The target is a cytosolic protein from Bacillales, or possibly one domain of it: MERMSFLDVKDLLRTFGIFIYTGDAIADCELMEDELKELHQAGLIPDQDLYRFALLTIRKRISDIKQNRRFTR

The starting binder is a nanobody of 121 residues: EVQLLESGGGEVQPGGSLRLSCAASGFTFSESLMSWYRQAPGKQREWVSTILNIRIKTYAESVKGRFTISRDNAKNTLYLQMSSLRAEDTAVYYCAAIVVDDSGRNVYLYWGQGTLVTVKP

A model of the two together, with the target as the first chain:
């Protein structure tokens, strides 16, 4: 499988009608993680690889945002 | 009305190949997460493969390297190319779609009626 981009994760959630926007990028990512977990637990994403790669992509995005905030001081 | 119609099943020798098709209508095919499942006699339905887009395709471990999922959004058709078929691949294969209604609030999982694949010695 090709590497999953953050846009791919957003596209995946869109296939379930999930659009997340709170005005805080980290909060948005955390809600994306919650939604993804609920979909997986509901059996709507039975594929462990897709689920795992999507989660890792979100977590990398959070880490990148936090690192950027530390450098912009 | 959402409709999914599988075709392409049949009998095949071990090691053979088949291509399954799923014709879709009644929803925006290009925006839907599409999957193949299968159900062998006396067993629970199991996930086989999912396609998000041309880059993101996933497979159950039991079929990885032997099956290829694809879609043609212009024809509203999902495909499963099966090769190196084995007796344990014998099952009814189902097309499945995740469809969001017009309100954007309800998510439905739709199934086709299935197409039978039989791998015989």
């Amino acid at each position: 499988m090709e590497r999953m981009s953050f846009l791919d994760v957003k596209d995946l959630l869109r296939t379930f009608g999930i659009f997340i926007y709170t005005g805080d990028a980290i909060a948005d990512c955390e809600l994306m993680e919650d939604e993804l977990k609920e979909l997986h637990q509901a059996g709507l994403i039975p594929d462990q690889d897709l689920y795992r790669f999507a989660l890792l992509t979100i977590r990398k995005r959070i880490s990148d945002i936090k690192q950027n905030r530390r450098f912009t001081r | 009305e959402v409709q999914l119609l599988e075709s392409g099943g049949g009998e095949v020798q071990p090691g053979g190949s088949l291509r399954l098709s799923c014709a879709a209508s009644g929803f925006t095919f290009s925006e839907s997460l599409m999957s193949w499942y299968r159900q062998a006699p006396g067993k629970q339905r199991e996930w086989v493969s999912t396609i998000l887009n041309i880059r993101i395709k996933t497979y159950a471990e039991s079929v990885k390297g032997r099956f290829t999922i694809s879609r043609d959004n212009a024809k509203n058709t999902l495909y499963l190319q099966m090769s190196s078929l084995r007796a344990e691949d014998t099952a009814v294969y189902y097309c499945a779609a995740i469809v969001v209604d017009d309100s954007g609030r309800n998510v439905y999982l739709y199934w086709g009626q299935g197409t039978l694949v039989t791998v015989k010695p």

Residues are numbered sequentially along each chain, not by an antibody convention. All structures and effects on binding are computed rather than measured.

The site combines a hydrophobic patch with acidic residues. Binder Leu33, Leu52, Ile98, Val100 and Val107 together cover target Leu12, Thr15, Phe16 and Gly17. Binder Asn53, Arg55 and Ile56 gather around target Asp8, while binder Trp47, Thr58 and Lys64 meet the target stretch from Pro46 to Leu50. Each trial makes substitutions in the parent sequence, the best binder so far.

Trial 1. In this binder, L33R+L52F+T58Q+L109I is predicted to reduce binding sharply. No reliable complex emerges, so the new contacts are unknown. One possible cause is the charge placed at binder position 33, where leucine lies against target Leu12 and Phe16.

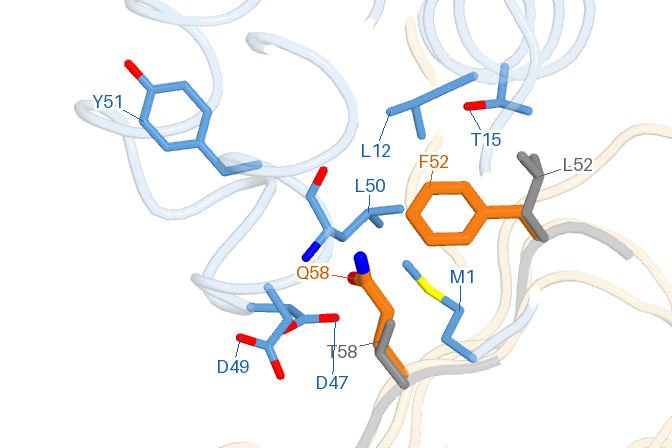
T58Q and L52F overlaid on the parent's pose near target Leu12 and Asp47, with old side chains gray, new ones orange and target residues blue. Throughout, dashed lines are the polar contacts of just the one model drawn; the text follows the consensus of the predictions, so the two can differ.

Trial 2. The modelled interface after V107F is plausibly more stable. Valine at this CDR3 position reaches only target Phe16, whereas phenylalanine also reaches Leu39 and Leu44, probably burying more hydrophobic surface. The variant becomes the parent sequence.

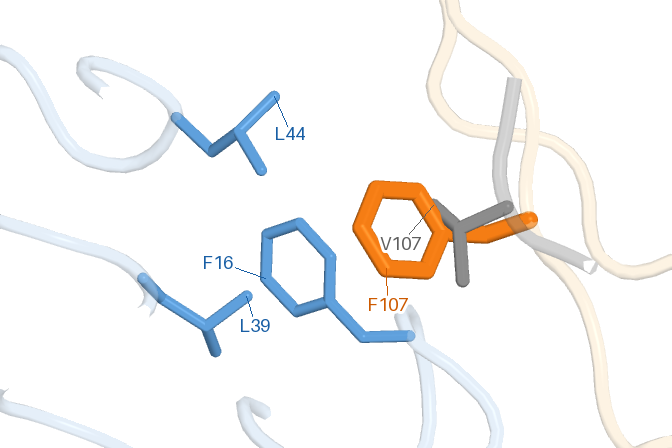
V107F beside target Phe16, Leu39 and Leu44.

Trial 3. Under E31V+S32D+R105E+F107L, the interface is expected to become much weaker. The binder can no longer be placed with confidence. Of the residues replaced, only Phe107 has substantial contacts, but added negative charge near an acidic site could also contribute.

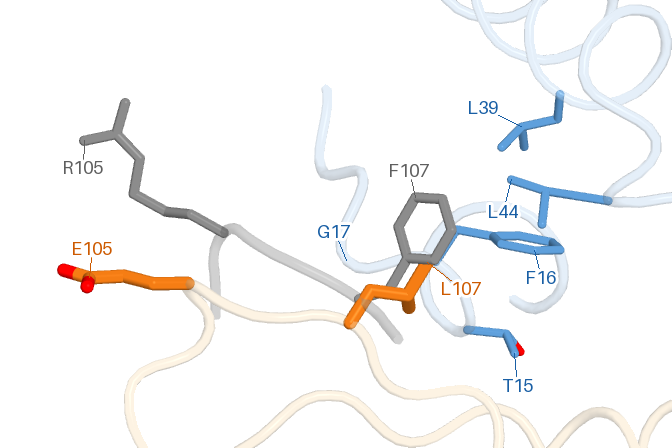
F107L and R105E, with target Phe16, Leu39 and Leu44.

Trial 4. In the computational screen, S35Y is predicted to strengthen binding. The CDR1 serine makes no lasting contact. Tyrosine hydrogen-bonds to the backbone of target Leu44 and rests against Pro46, apparently spanning a gap that serine cannot. The substitution is carried forward.

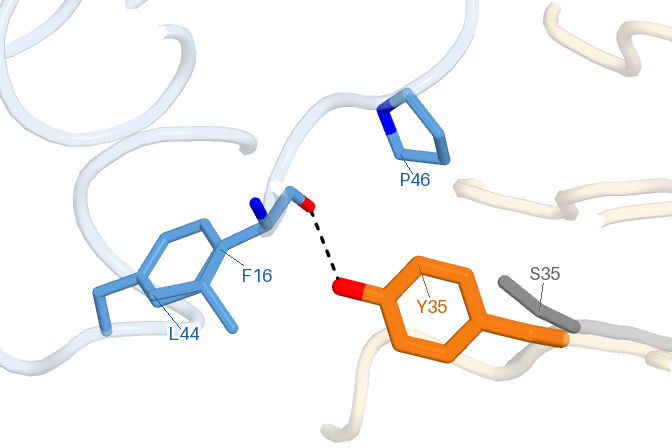
S35Y beside target Leu44 and Pro46.

Trial 5. Consider T58N+V100A+R105E+F107V, which is predicted to improve binding. In CDR2, Asn58 keeps threonine's hydrogen bond to target Asp47, adds one to Asp49, and trades contact with Leu50 for Met1. Binder Thr50 now also bonds to target Asp47, and binder Tyr37 meets target Pro46.

In CDR3, Ala100 only grazes the target, Glu105 stays clear of it, and the restored Val107 gives up target Leu39 and Leu44. The richer polar network may outweigh these losses, although no single substitution can be credited. All four enter the parent sequence.

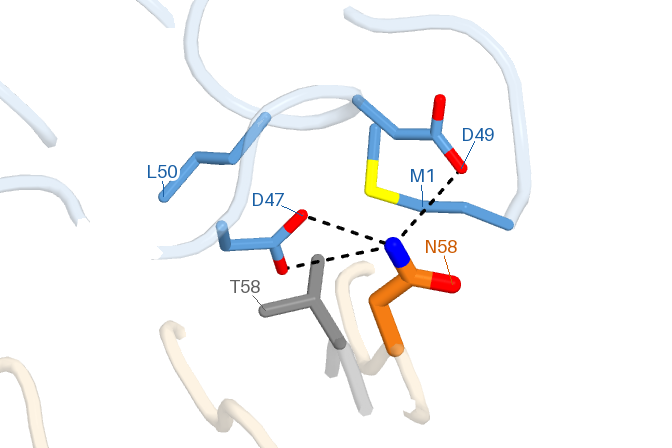
T58N among target Met1, Asp47, Asp49 and Leu50.

Trial 6. In this binder, Y35L greatly reduces predicted binding. Leucine still touches target Pro46 but has no hydroxyl to offer the Leu44 backbone. Other contacts also lapse, including the bond from binder Thr50 to target Asp47, suggesting that tyrosine helps seat its neighbours. The parent sequence stands.

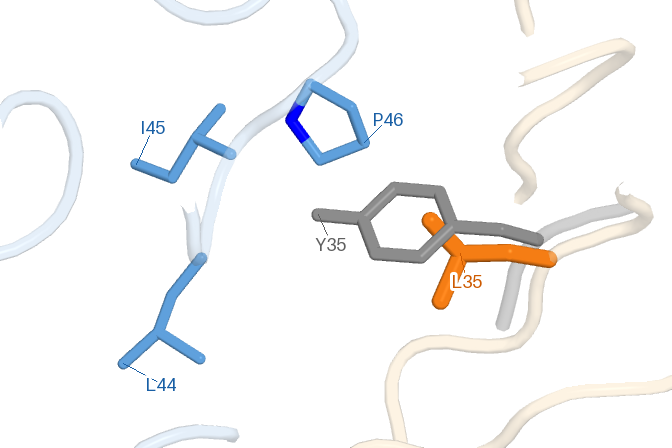
Y35L beside target Leu44, Ile45 and Pro46.

Trial 7. The interface after Y35W+T50K+K57L+G104D is predicted to be far less stable, and no dependable pose is found. Binder Lys57 and Gly104 are peripheral, so replacing the hydrogen-bonding Tyr35 and Thr50 with larger residues is the likelier cause.

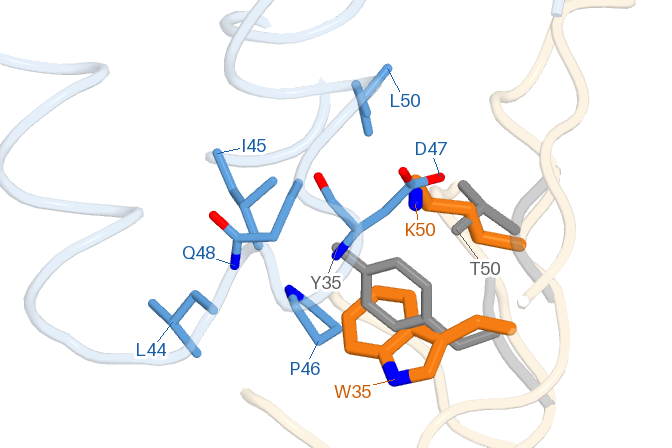
T50K and Y35W overlaid on the parent's pose near target Leu44, Pro46 and Asp47.

Trial 8. Under Y35S+N58T+I98V+N106E, the computed interface becomes much weaker. Binder Ser35 loses target Leu44 and Pro46, Thr58 lacks the bond to target Asp49, and the shorter Val98 keeps target Phe16 but not Leu44. Binder position 106 makes no steady contact either way. Several losses probably add together.

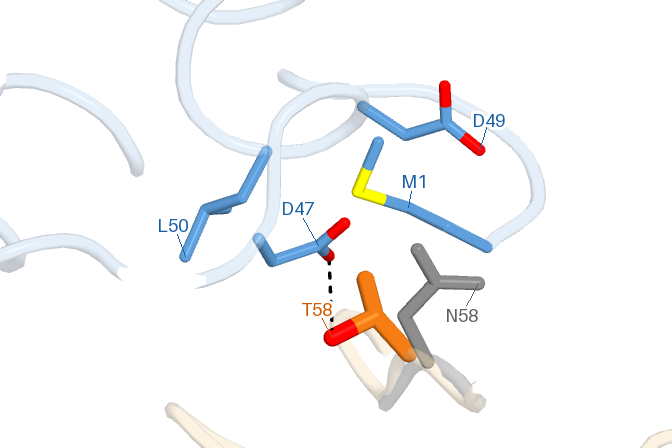
N58T among target Met1, Asp47, Asp49 and Leu50.

Trial 9. In the screen, T50Y+N53R+N58I+I98W is predicted to weaken binding severely. The complex is too uncertain to read. Isoleucine cannot reproduce the side-chain bonds from binder Asn58 to target Asp47 and Asp49, and the two new rings may crowd the interface.

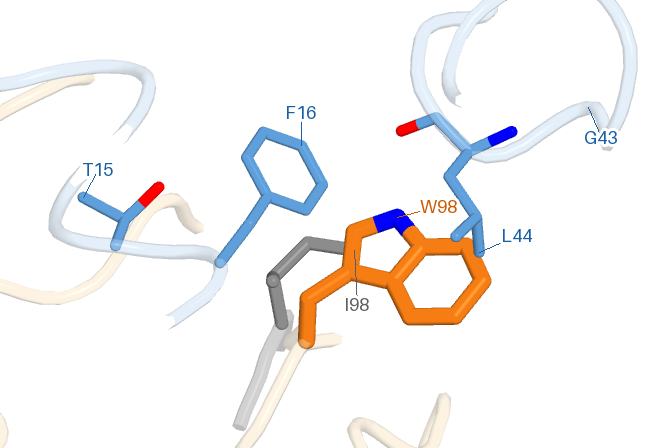
I98W overlaid on the parent's pose near target Phe16 and Leu44.

Trial 10. Consider Y35D+K57R+I98V+L109E, which markedly worsens modelled binding. The binder adopts a different pose. Its Asp35 and Glu109 form salt bridges with target Arg52, although Glu109 also lies near the like-charged target Asp49. Binder Val98 moves to target Arg52, Phe53 and Leu56. The new ion pairs apparently do not compensate for abandoning the earlier fit.

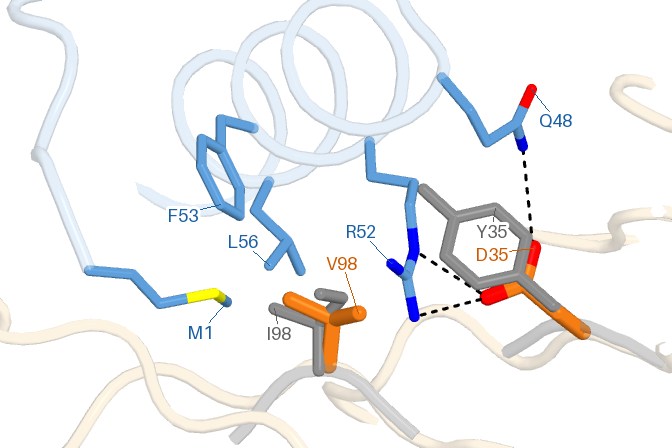
I98V and Y35D near target Gln48, Arg52 and Phe53, with the parent overlaid on the new pose.

Trial 11. In this binder, L52I is predicted to reduce binding steeply. The CDR2 side chain shifts from target Leu12 to target Leu50. Binder Leu33 also loses Leu12, and binder Ile56 loses target Glu2. Leucine and isoleucine are isomers, so the cost probably comes from shape, with isoleucine branching closer to the backbone.

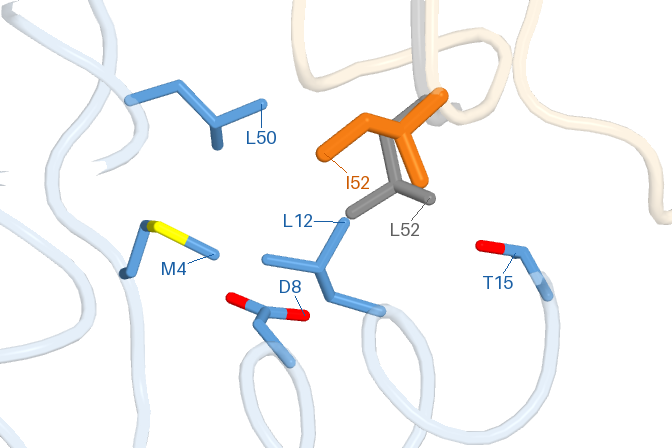
L52I with target Leu12 and Leu50.

Trial 12. The computed interface after R55D+K57E+N58R+L109M is plausibly far less stable, with no trustworthy placement of the binder. In the parent sequence, Arg55 forms salt bridges with target Glu2 and Asp8 and bonds to the backbone of target Arg3. Aspartate would probably repel those acids, although its effect is not isolated.

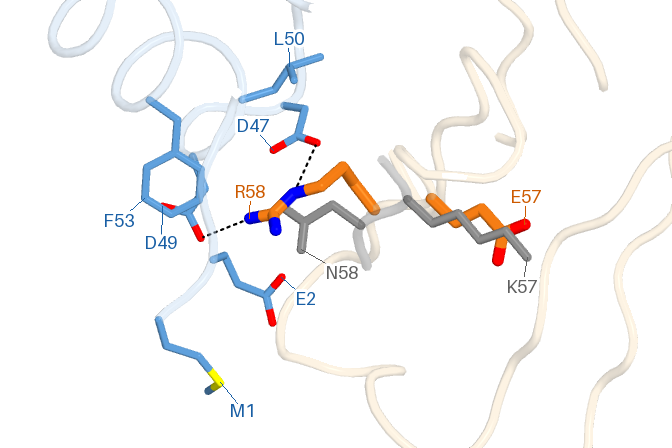
N58R and K57E near target Met1, Asp47 and Asp49.

Trial 13. Under L33I, the interface is expected to become weaker. The CDR1 isoleucine retains target Thr15 but loses Leu12 and Phe16. As at binder position 52, hydrophobicity seems insufficient without leucine's shape.

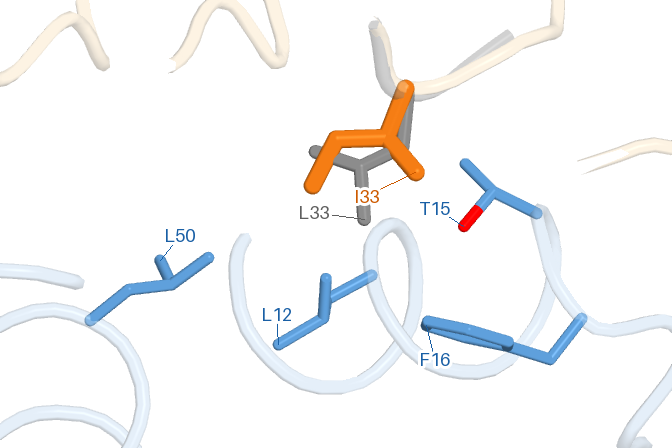
L33I beside target Leu12, Thr15 and Phe16.

Trial 14. In the screen, N58R alone is predicted to weaken binding greatly. Arginine makes salt bridges to target Asp47 and Asp49, but binder Thr50 loses Asp47 and binder Tyr37 loses target Pro46. The long side chain may satisfy the charges at the expense of the surrounding fit.

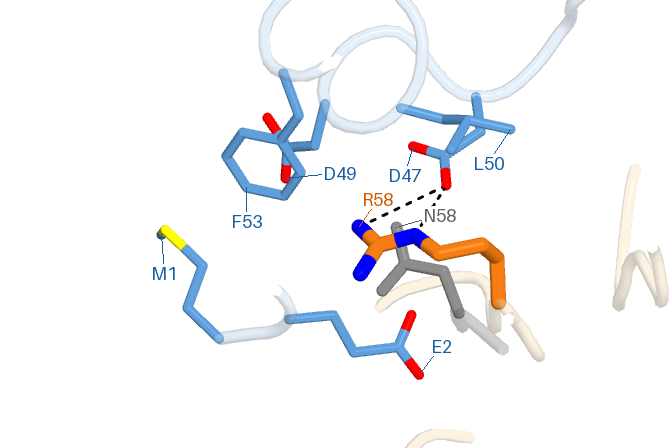
N58R among target Asp47, Asp49 and Leu50.

Trial 15. Consider S32T+Y35H+T50L+I98V, which is computed to worsen binding substantially. Binder His35 and Leu50 still touch target Pro46 and Asp47, respectively, but neither keeps its predecessor's hydrogen bond. Binder Val98 loses target Leu44, Thr32 makes no steady contact, and packing elsewhere loosens. The missing bonds are a likely part of the cost.

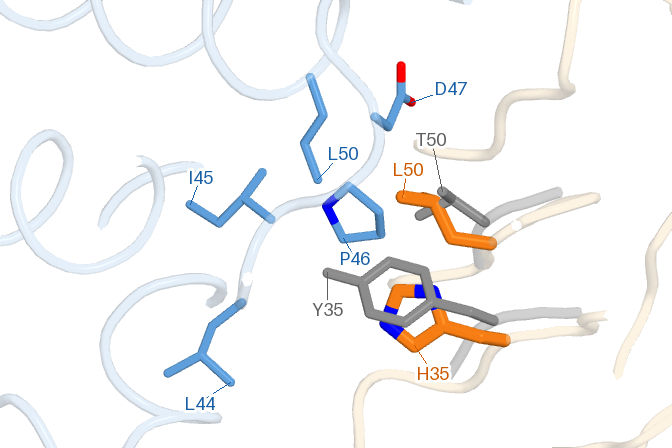
T50L and Y35H near target Leu44, Pro46 and Asp47.

Trial 16. In this binder, T50Y strongly reduces predicted binding. Tyrosine preserves the hydrogen bond to target Asp47 and adds contact with target Leu50. However, binder Leu33 and Leu52 both lose target Leu12, with Leu52 moving to target Asp11 and Thr15, and binder Tyr37 loses target Pro46. The ring seems to push the binder out of register.

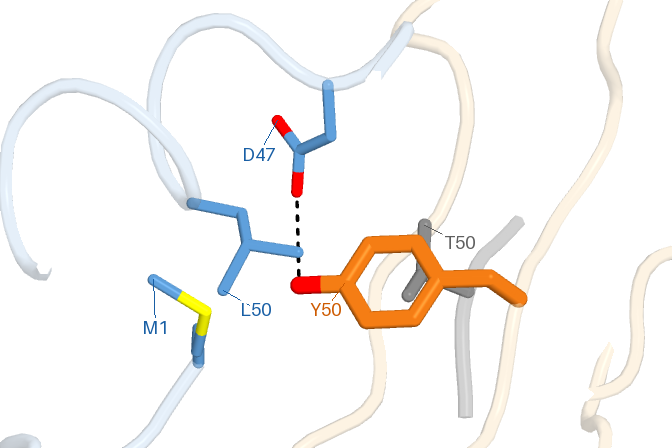
T50Y beside target Asp47 and Leu50.

Trial 17. The interface after L33D is expected to be far less stable, and no convincing complex forms. Aspartate removes leucine's nonpolar surface and would be costly to strip of water against target Leu12 and Phe16, which could explain why it fares worse than isoleucine.

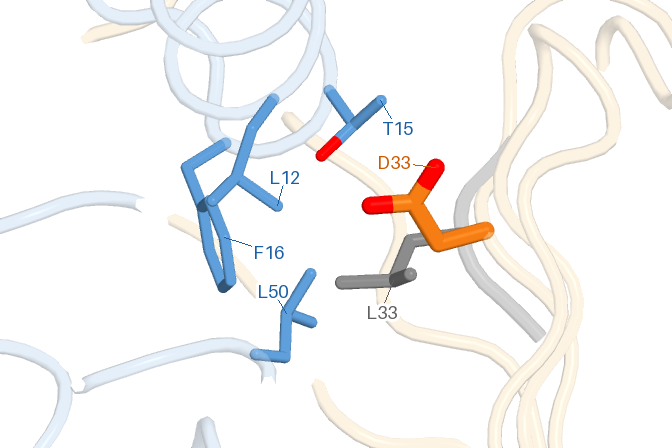
L33D overlaid on the parent's pose near target Leu12, Thr15 and Phe16.

Trial 18. Under T50G, the modelled interface becomes much weaker. Glycine has no side chain to engage target Asp47. Binder Leu33 also loses target Leu12, and binder Ile56 loses target Glu2. Together with T50Y, this suggests that the position needs both a hydrogen bond and modest size.

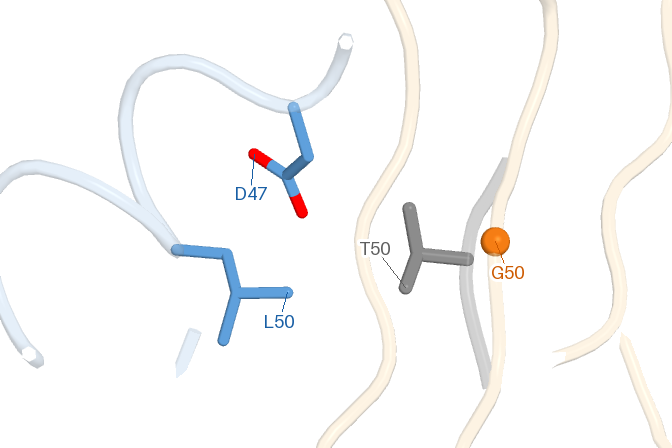
T50G beside target Asp47 and Leu50.

The best design is the parent sequence established in trial 5. It carries S35Y+T58N+V100A+R105E relative to the start, has a confidently modelled interface, and is predicted to bind far better.

Its sequence is: EVQLLESGGGEVQPGGSLRLSCAASGFTFSESLMYWYRQAPGKQREWVSTILNIRIKNYAESVKGRFTISRDNAKNTLYLQMSSLRAEDTAVYYCAAIVADDSGENVYLYWGQGTLVTVKP

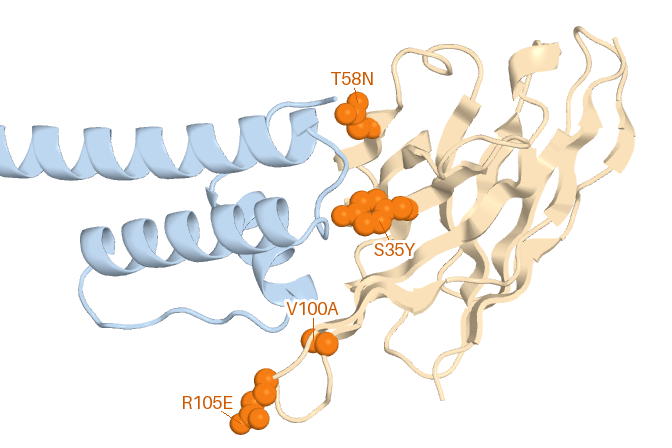
The final complex, with the target pale blue, the binder pale orange and the side chains that differ from the start as orange spheres.

The predictions favor a binder that fits three parts of this target at once. Over target Leu12, Thr15 and Phe16, they favor leucines at binder positions 33 and 52, supported by hydrophobic Ile98 and Val107. Phenylalanine at 107 helps in the starting binder, but the best design does without it. Along target Leu44 to Asp49, they favor neutral hydrogen-bonding side chains of suitable length: binder Tyr35, Thr50 and Asn58, flanked by the framework aromatics Tyr37 and Trp47. At target Glu2 and Asp8, the modelled contacts favor a positive binder Arg55 beside Ile56, though neither is tested alone.

The predictions argue against charge at binder position 33, isoleucine at 33 or 52, loss of tyrosine at 35, a bulky or absent side chain at 50, and arginine at 58. A new contact, even a salt bridge, should be weighed against the neighbouring contacts it displaces.